The target was [ribosomal protein bS18]-alanine N-acetyltransferase from Chromatiaceae.

Target sequence: MQRPRTEPALPLALGLRAMTERDVETVCAADRAAYEHPWTEGIFRDCLRVGYSCWVGELEGKIVAHAAMAVAVGECHILNLCIHPDWQGRGLGRRLLRHLMTFARTRRADSAFLEVRASNSRARALYASEGFCEIGQRPGYYPATKGREDAVVLARAL

Starting binder sequence: VDMEKVVEILKKAFKEKDEKKIMEALNIIAENADELTYEEKLRFSSEIKDAWKKYFSGTKNEKIKEAYLFVQYALRRPPINSKSQQ

Predicted structure:
């Protein structure tokens, strides 16, 4: 018999598991919902094929989050970190980010790197609160509706 | 640019703790990293990291730390073209 108790709506028990080929269509649909310039299915499949660390997060039997990370000699690169728009604003991005950092530590990464759009204030605030610092910029790194947008490059010790 | 020579200058500058030369060399490497082959990037990244750990990792110079980290980022970036679309 299950004891009643007070739990937050949508508890932090995001069900994290490895992404598989069967997830790619759903993951790509979520990426399209979240981004003006989403990754293609081919990009997600390439990440799986080359052996990058790719994850999905599930709530109530649905994929609501995904990420791709390359973990290599002494460092990792977070390539994609996405929460479906319907589930944003609930701490799931922080939970997924912390999972990636924990996993990278088990693979002996001592630094984490990522790029983020200069205009993405919400993501930049999340990364700053989790100990990432700006180490430089890539001019015109991202596509944009008119022209291109700079990336801010962030790093953190693990 | 002769990247072998720049990397050797950087390694010596770490040993001598010559912060001006360190910054100059790190900036040159960052600006020219895209001209390197994948194998050269990995080799130089490893050589620079080893010299950093041995001679300079205890530095309190935050600008040098940031420049060093940017060089490691630039030399270690994955080769997938995924980033041009986001």
């Amino acid at each position: 018999m299950q004891r009643p108790r007070t739990e937050p709506a949508l508890p932090l028990a995001l069900g994290l598991r490895a992404m598989t080929e069967r997830d790619v269509e759903t993951v790509c649909a979520a990426d399209r919902a979240a981004y003006e310039h989403p990754w293609t299915e081919g990009i997600f499949r390439d990440c799986l094929r080359v052996g990058y660390s790719c994850w999905v997060g599930e709530l109530e039997g649905k994929i609501v989050a995904h990420a791709a990370m390359a973990v290599a000699v002494g460092e990792c690169h977070i390539l994609n970190l996405c929460i479906h728009p319907d589930w944003q604003g609930r701490g799931l991005g922080r939970r997924l980010l912390r999972h990636l950092m924990t996993f990278a530590r088990t693979r002996r990464a001592d630094s984490a790197f990522l790029e983020v759009r200069a205009s993405n204030s919400r993501a930049r605030a999340l990364y700053a609160s989790e100990g990432f610092c700006e180490i430089g910029q890539r001019p015109g790194y991202y596509p944009a509706t008119k022209g291109r947008e700079d990336a801010v490059v962030l790093a953190r010790a693990l | 640019v002769d990247m072998e020579k720049v990397v050797e200058i950087l390694k010596k500058a770490f040993k001598e703790k010559d912060e001006k030369k360190i910054m100059e060399a790190l900036n040159i490497i960052a600006e020219n990293a895209d001209e390197l082959t994948y194998e050269e990037k990995l080799r130089f990244s490893s050589e620079i990291k080893d010299a950093w750990k041995k001679y300079f990792s205890g530095t309190k110079n935050e600008k040098i730390k940031e420049a060093y980290l940017f060089v490691q980022y630039a030399l270690r970036r994955p080769p997938i073209n995924s980033k041009s679309q986001q």

All structures and binding outcomes described here are predictions, with no experimental measurement behind them.

The first candidate changed Ala74 to Leu in the binder's fourth helix and gave a predicted gain. Alanine had made no lasting contact, whereas leucine just reached target Arg138; elsewhere, binder Ser82 lost its contact with target Ile43. The longer side chain may have helped cover the arginine's aliphatic stem, although so light a contact explains little. This candidate became the running best.

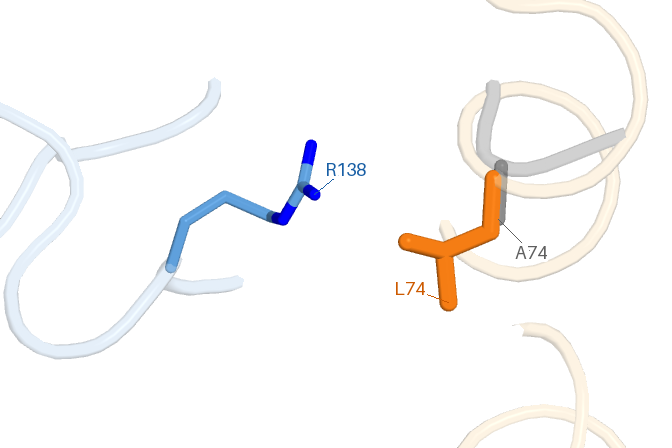
Ala74 to Leu beside target Arg138, with the old side chain in gray, the new one in orange and the target residue in blue. These views use one predicted model apiece and draw its polar contacts as dashes; the text counts only contacts that most of the models share.

Changing Ser45 to Ala, in the third helix, left predicted binding essentially unchanged. Neither side chain engaged the target consistently, and a new contact between binder Ile80 and target Cys47 brought no evident benefit. The edit was not kept.

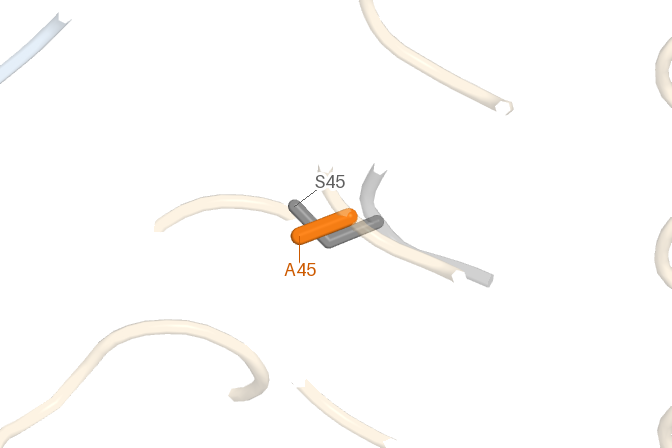
Ser45 to Ala, with no target residue near enough to be drawn.

Tyr73 to His in the fourth helix, combined with Asn81 to Trp in the following loop, produced a large predicted loss. The tyrosine had rested against target Phe113, Glu115, Arg138 and Val153, hydrogen bonding to both charged residues, while the asparagine had only grazed target Ile43. The candidate could not be placed reliably on the target. Histidine may have been too short to replace tyrosine, but the bulky tryptophan could also have contributed.

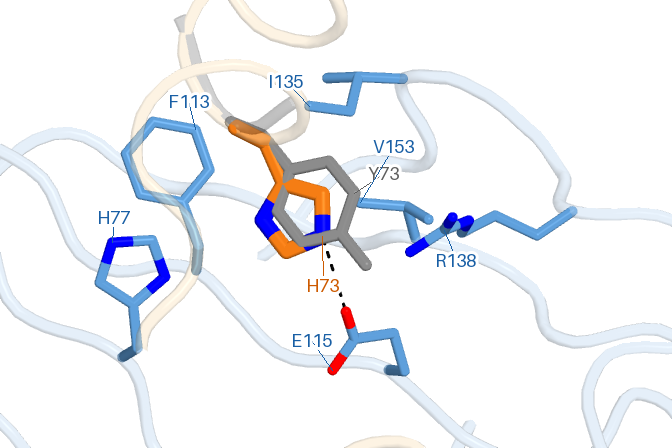
Tyr73 to His among target Phe113, Glu115, Arg138 and Val153.

The calculation strongly disfavored Lys49 to Glu, in the third helix, together with Ser82 to Gln in the loop. The lysine had lightly touched target Gly74 and Asp110, and the serine had lain against target Trp39. Neither replacement held a contact, and binder Leu69 parted from target Phe113. Repulsion between the new glutamate and Asp110 was a plausible cause, though the edits were not tested separately.

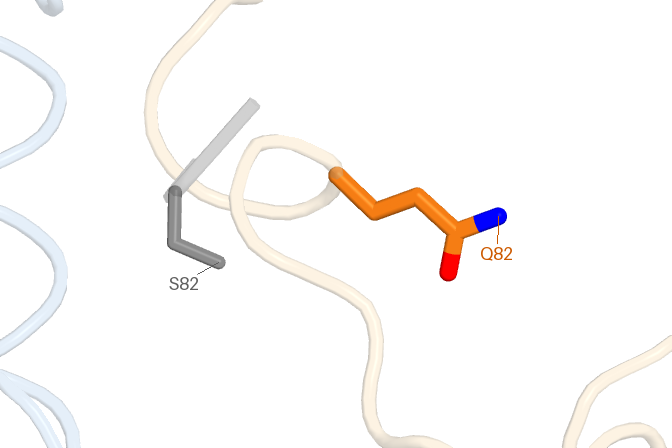
Ser82 to Gln, with the old binder laid onto the new pose and no target residue close enough to draw.

Arg77 to Lys, at the start of the loop, was predicted to be neutral and was set aside. Lysine preserved the salt bridge to target Glu115 but gave up arginine's packing against target His77 and Glu115 and its hydrogen bond to target Tyr141. Binder Phe70 meanwhile gained contact with target Arg138. The positive charge therefore seemed to matter more than the group carrying it.

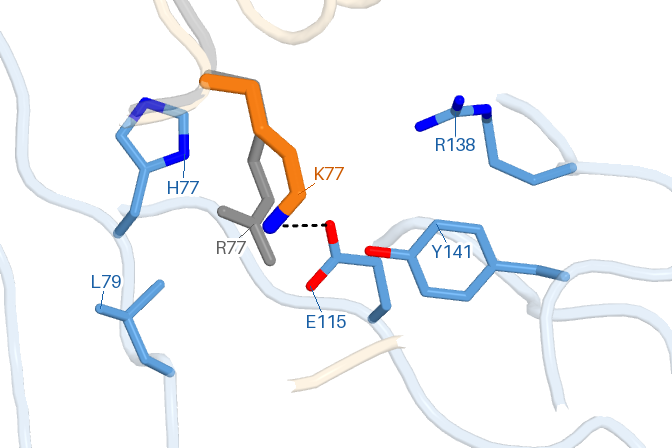
Arg77 to Lys near target His77, Glu115 and Tyr141.

The loop edits Ile80 to Val and Ser82 to Lys were together predicted to impair binding. The smaller valine met target Leu79 in place of Tyr52, and lysine lost the serine's contact with target Trp39. New backbone hydrogen bonds, from binder Pro79 to target Tyr52 and binder Ser84 to target Trp39, suggested that the loop had shifted without making up the loss.

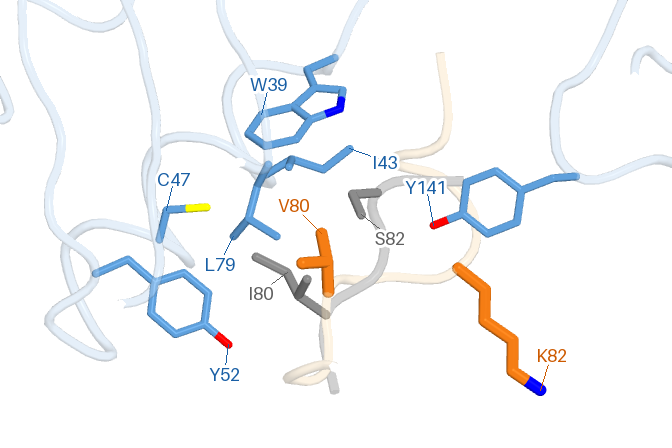
Ile80 to Val and Ser82 to Lys, with target Trp39, Ile43, Tyr52 and Leu79.

Pro78 to Met with Gln85 to Tyr, also in the loop, was expected to hurt binding severely. Proline had sat against target Ala70 and His77, whereas methionine merely brushed target Tyr52, and binder Arg77 no longer packed against target Glu115. Tyrosine retained the glutamine's contact with target Trp39 and added target Ile43. Losing proline's rigidity may have unsettled the loop, but the pairing left this unproven.

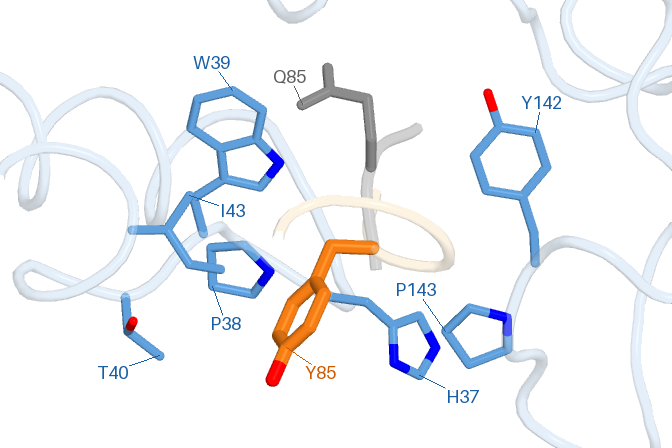
Gln85 to Tyr beside target Trp39 and Ile43.

A large predicted loss followed Tyr73 to Leu in the fourth helix and Lys83 to Leu in the loop. No dependable binding arrangement emerged. The lysine had only skimmed target Tyr141, Tyr142 and Pro143, so the likelier cause lay at position 73, where leucine offered neither an aromatic ring for target Phe113 nor a hydroxyl for target Glu115 and Arg138.

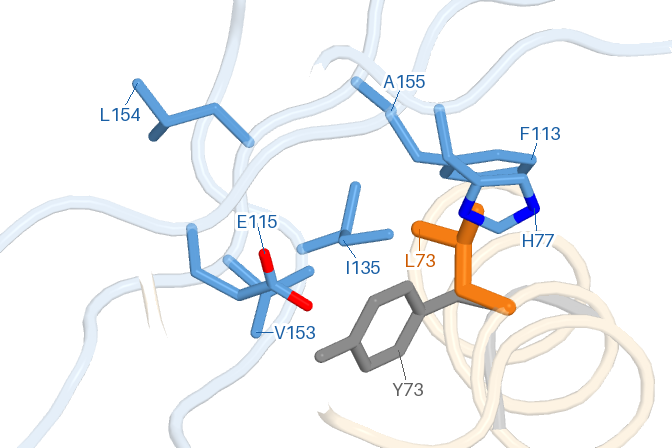
Tyr73 to Leu, laid onto the earlier design's pose, with target Phe113, Glu115 and Val153.

Tyr73 to Lys, made alone, was predicted to impair binding greatly. The binder's placement was again uncertain, even though lysine could in principle have paired with target Glu115. This candidate isolated the position and suggested that the site depended on tyrosine's combination of ring packing and hydrogen bonding.

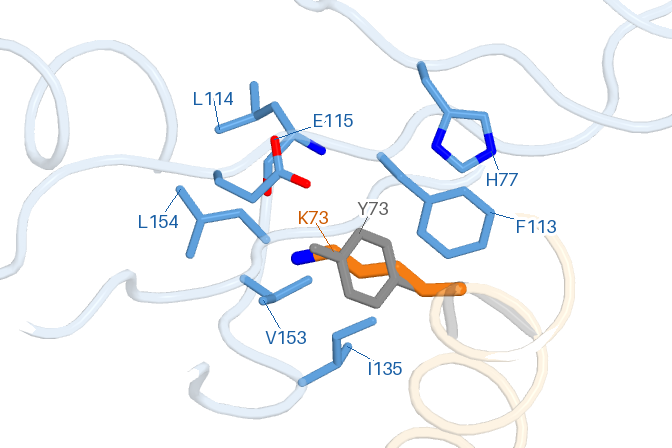
Tyr73 to Lys, superposed on the earlier design's pose, near target His77, Phe113 and Glu115.

Leu69 to Val with Arg76 to Pro, both in the fourth helix, was heavily disfavored by the calculation. Leucine had covered target Phe113 and Ile135, and arginine had formed a salt bridge with target Glu75. The candidate yielded no trustworthy complex. Valine has less reach and proline tends to distort helices, so either edit might have been responsible.

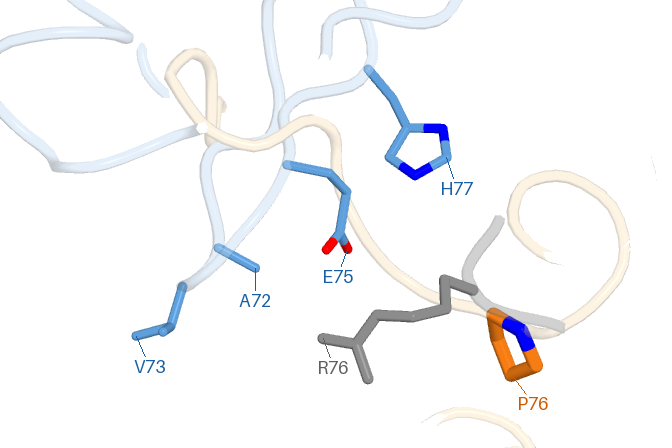
Arg76 to Pro, laid onto the earlier design's pose, beside target Glu75 and His77.

Arg76 to Thr in the fourth helix, with Gln86 to Arg at the binder's C terminus, was predicted to improve binding. Threonine gave up the salt bridge to target Glu75 but still lay against that residue, and made side-chain and backbone hydrogen bonds with target His77. Position 86 moved from target Tyr35 to Trp39 and Tyr142, aromatic residues well suited to arginine's flat, charged end.

In the binder's third helix, Leu42 now met target Val73, while Lys49 hydrogen bonded to that valine's backbone and leaned on target Glu75. Binder Pro78 lost its contact with target Ala70. The shorter threonine may have let this helix approach more closely, but neither edit could be credited alone. Both joined Leu74 in the running best.

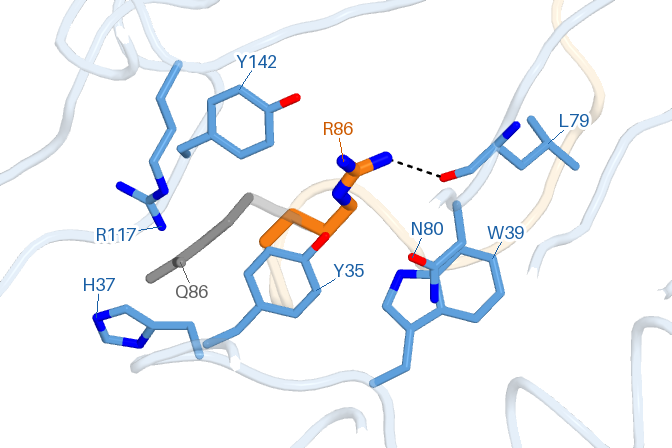
Gln86 to Arg among target Tyr35, Trp39 and Tyr142.

The loop edit Lys83 to Arg made no appreciable difference to predicted binding and was not retained. Both side chains lay against target Tyr141. The lysine's close approach to the like-charged target Arg138 disappeared, but so did the contact of binder Arg77 with target Leu79, and these changes may have offset each other.

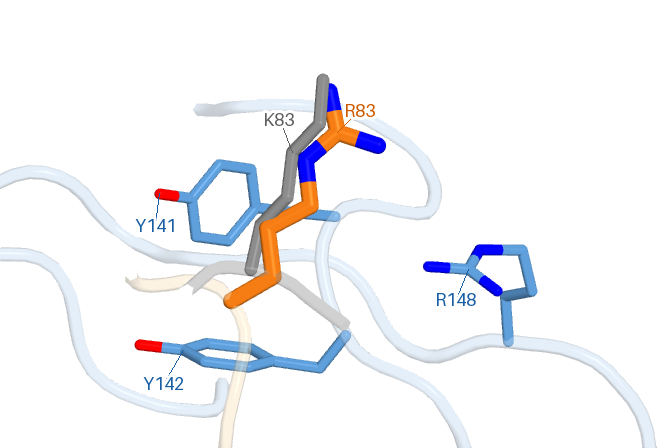
Lys83 to Arg near target Tyr141, Tyr142 and Arg148.

Lys83 to Met was expected neither to help nor to hurt, and the running best stood. Methionine removed the charge near target Arg138 but touched target Tyr141 and Tyr142 only faintly. Binder Arg86 gained a hydrogen bond to the backbone of target Leu81, while binder Arg77 again lost target Leu79. A charge at position 83 thus appeared dispensable.

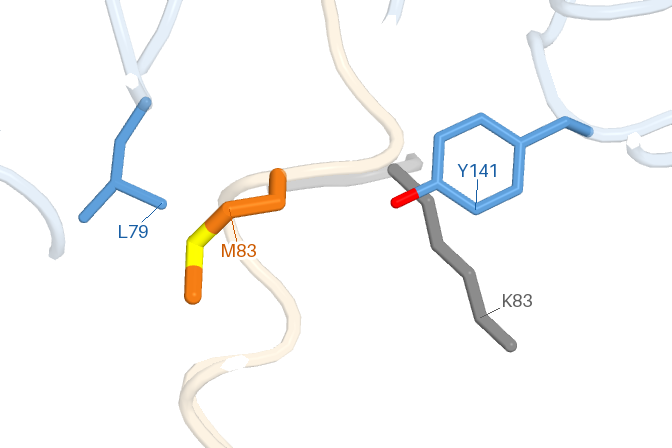
Lys83 to Met with target Leu79 and Tyr141.

The calculation was indifferent to Asn81 to Leu paired with Gln85 to Val, and neither loop edit was carried forward. Both original residues had touched target Ile43, the asparagine only lightly. Leucine instead met target Leu79, and valine met target Tyr141 and Tyr142. Binder Arg77, however, lost its backbone hydrogen bond to target His77 and its packing against target Leu79 and Glu115, and drew near target Arg138. This rearrangement may have cancelled any benefit from the new hydrophobic contacts.

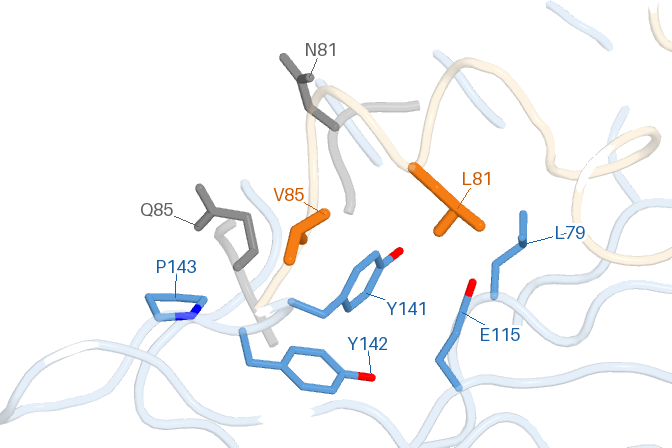
Asn81 to Leu and Gln85 to Val, with the old binder laid onto the new pose, near target Leu79, Tyr141 and Tyr142.

Phe70 to Met, in the fourth helix, brought neither a predicted gain nor a loss and was not adopted. Methionine kept the contacts with target Ile135 and Val153 but not Gly136, and binder Arg77 separated from target Leu79. Hydrophobic bulk seemed sufficient here, even without a ring.

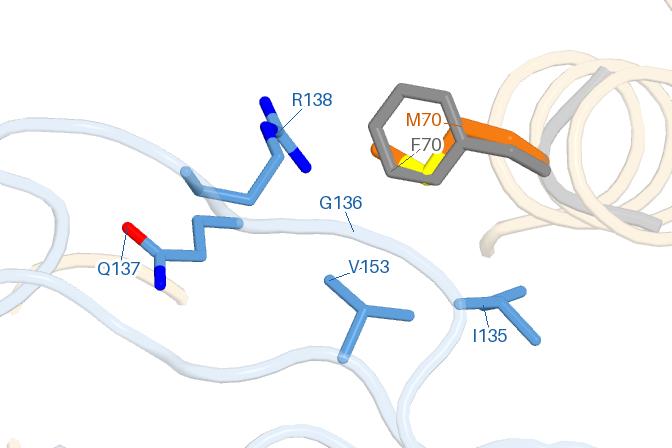
Phe70 to Met beside target Ile135, Gly136 and Val153.

The best design overall carried Ala74 to Leu, Arg76 to Thr and Gln86 to Arg. It showed a large predicted gain over the start, and its interface was modelled with confidence.

Final binder sequence: VDMEKVVEILKKAFKEKDEKKIMEALNIIAENADELTYEEKLRFSSEIKDAWKKYFSGTKNEKIKEAYLFVQYLLTRPPINSKSQR

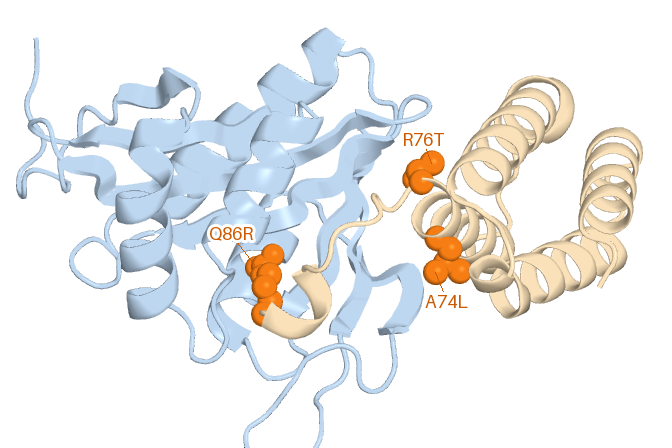
The final complex, with the target in pale blue, the binder in pale orange and the side chains that differ from the start as orange spheres.

The predictions favored a binder anchored by its fourth helix, above all by Tyr73, which packed against target Phe113 and Val153 and hydrogen bonded to target Glu115 and Arg138. Around it they favored hydrophobic side chains: Leu69 and either phenylalanine or methionine at 70 over target Ile135, and Leu74 beside target Arg138. Binder Thr76, facing target His77, and Arg86, against target Trp39 and Tyr142, were favored as a pair. The preferred loop held a positive residue at 77 for target Glu115, with Pro78 and Ile80 against target Tyr52 and Leu79, while binder Lys49 complemented target Glu75 and Asp110. Binder positions 45 and 83 tolerated the single edits tried.

The clearest change to avoid was replacing binder Tyr73. On the weaker evidence of paired edits, the predictions also argued against an acidic residue at 49, shorter side chains at 69 or 80, proline at 76, removal of Pro78 and longer side chains at 82.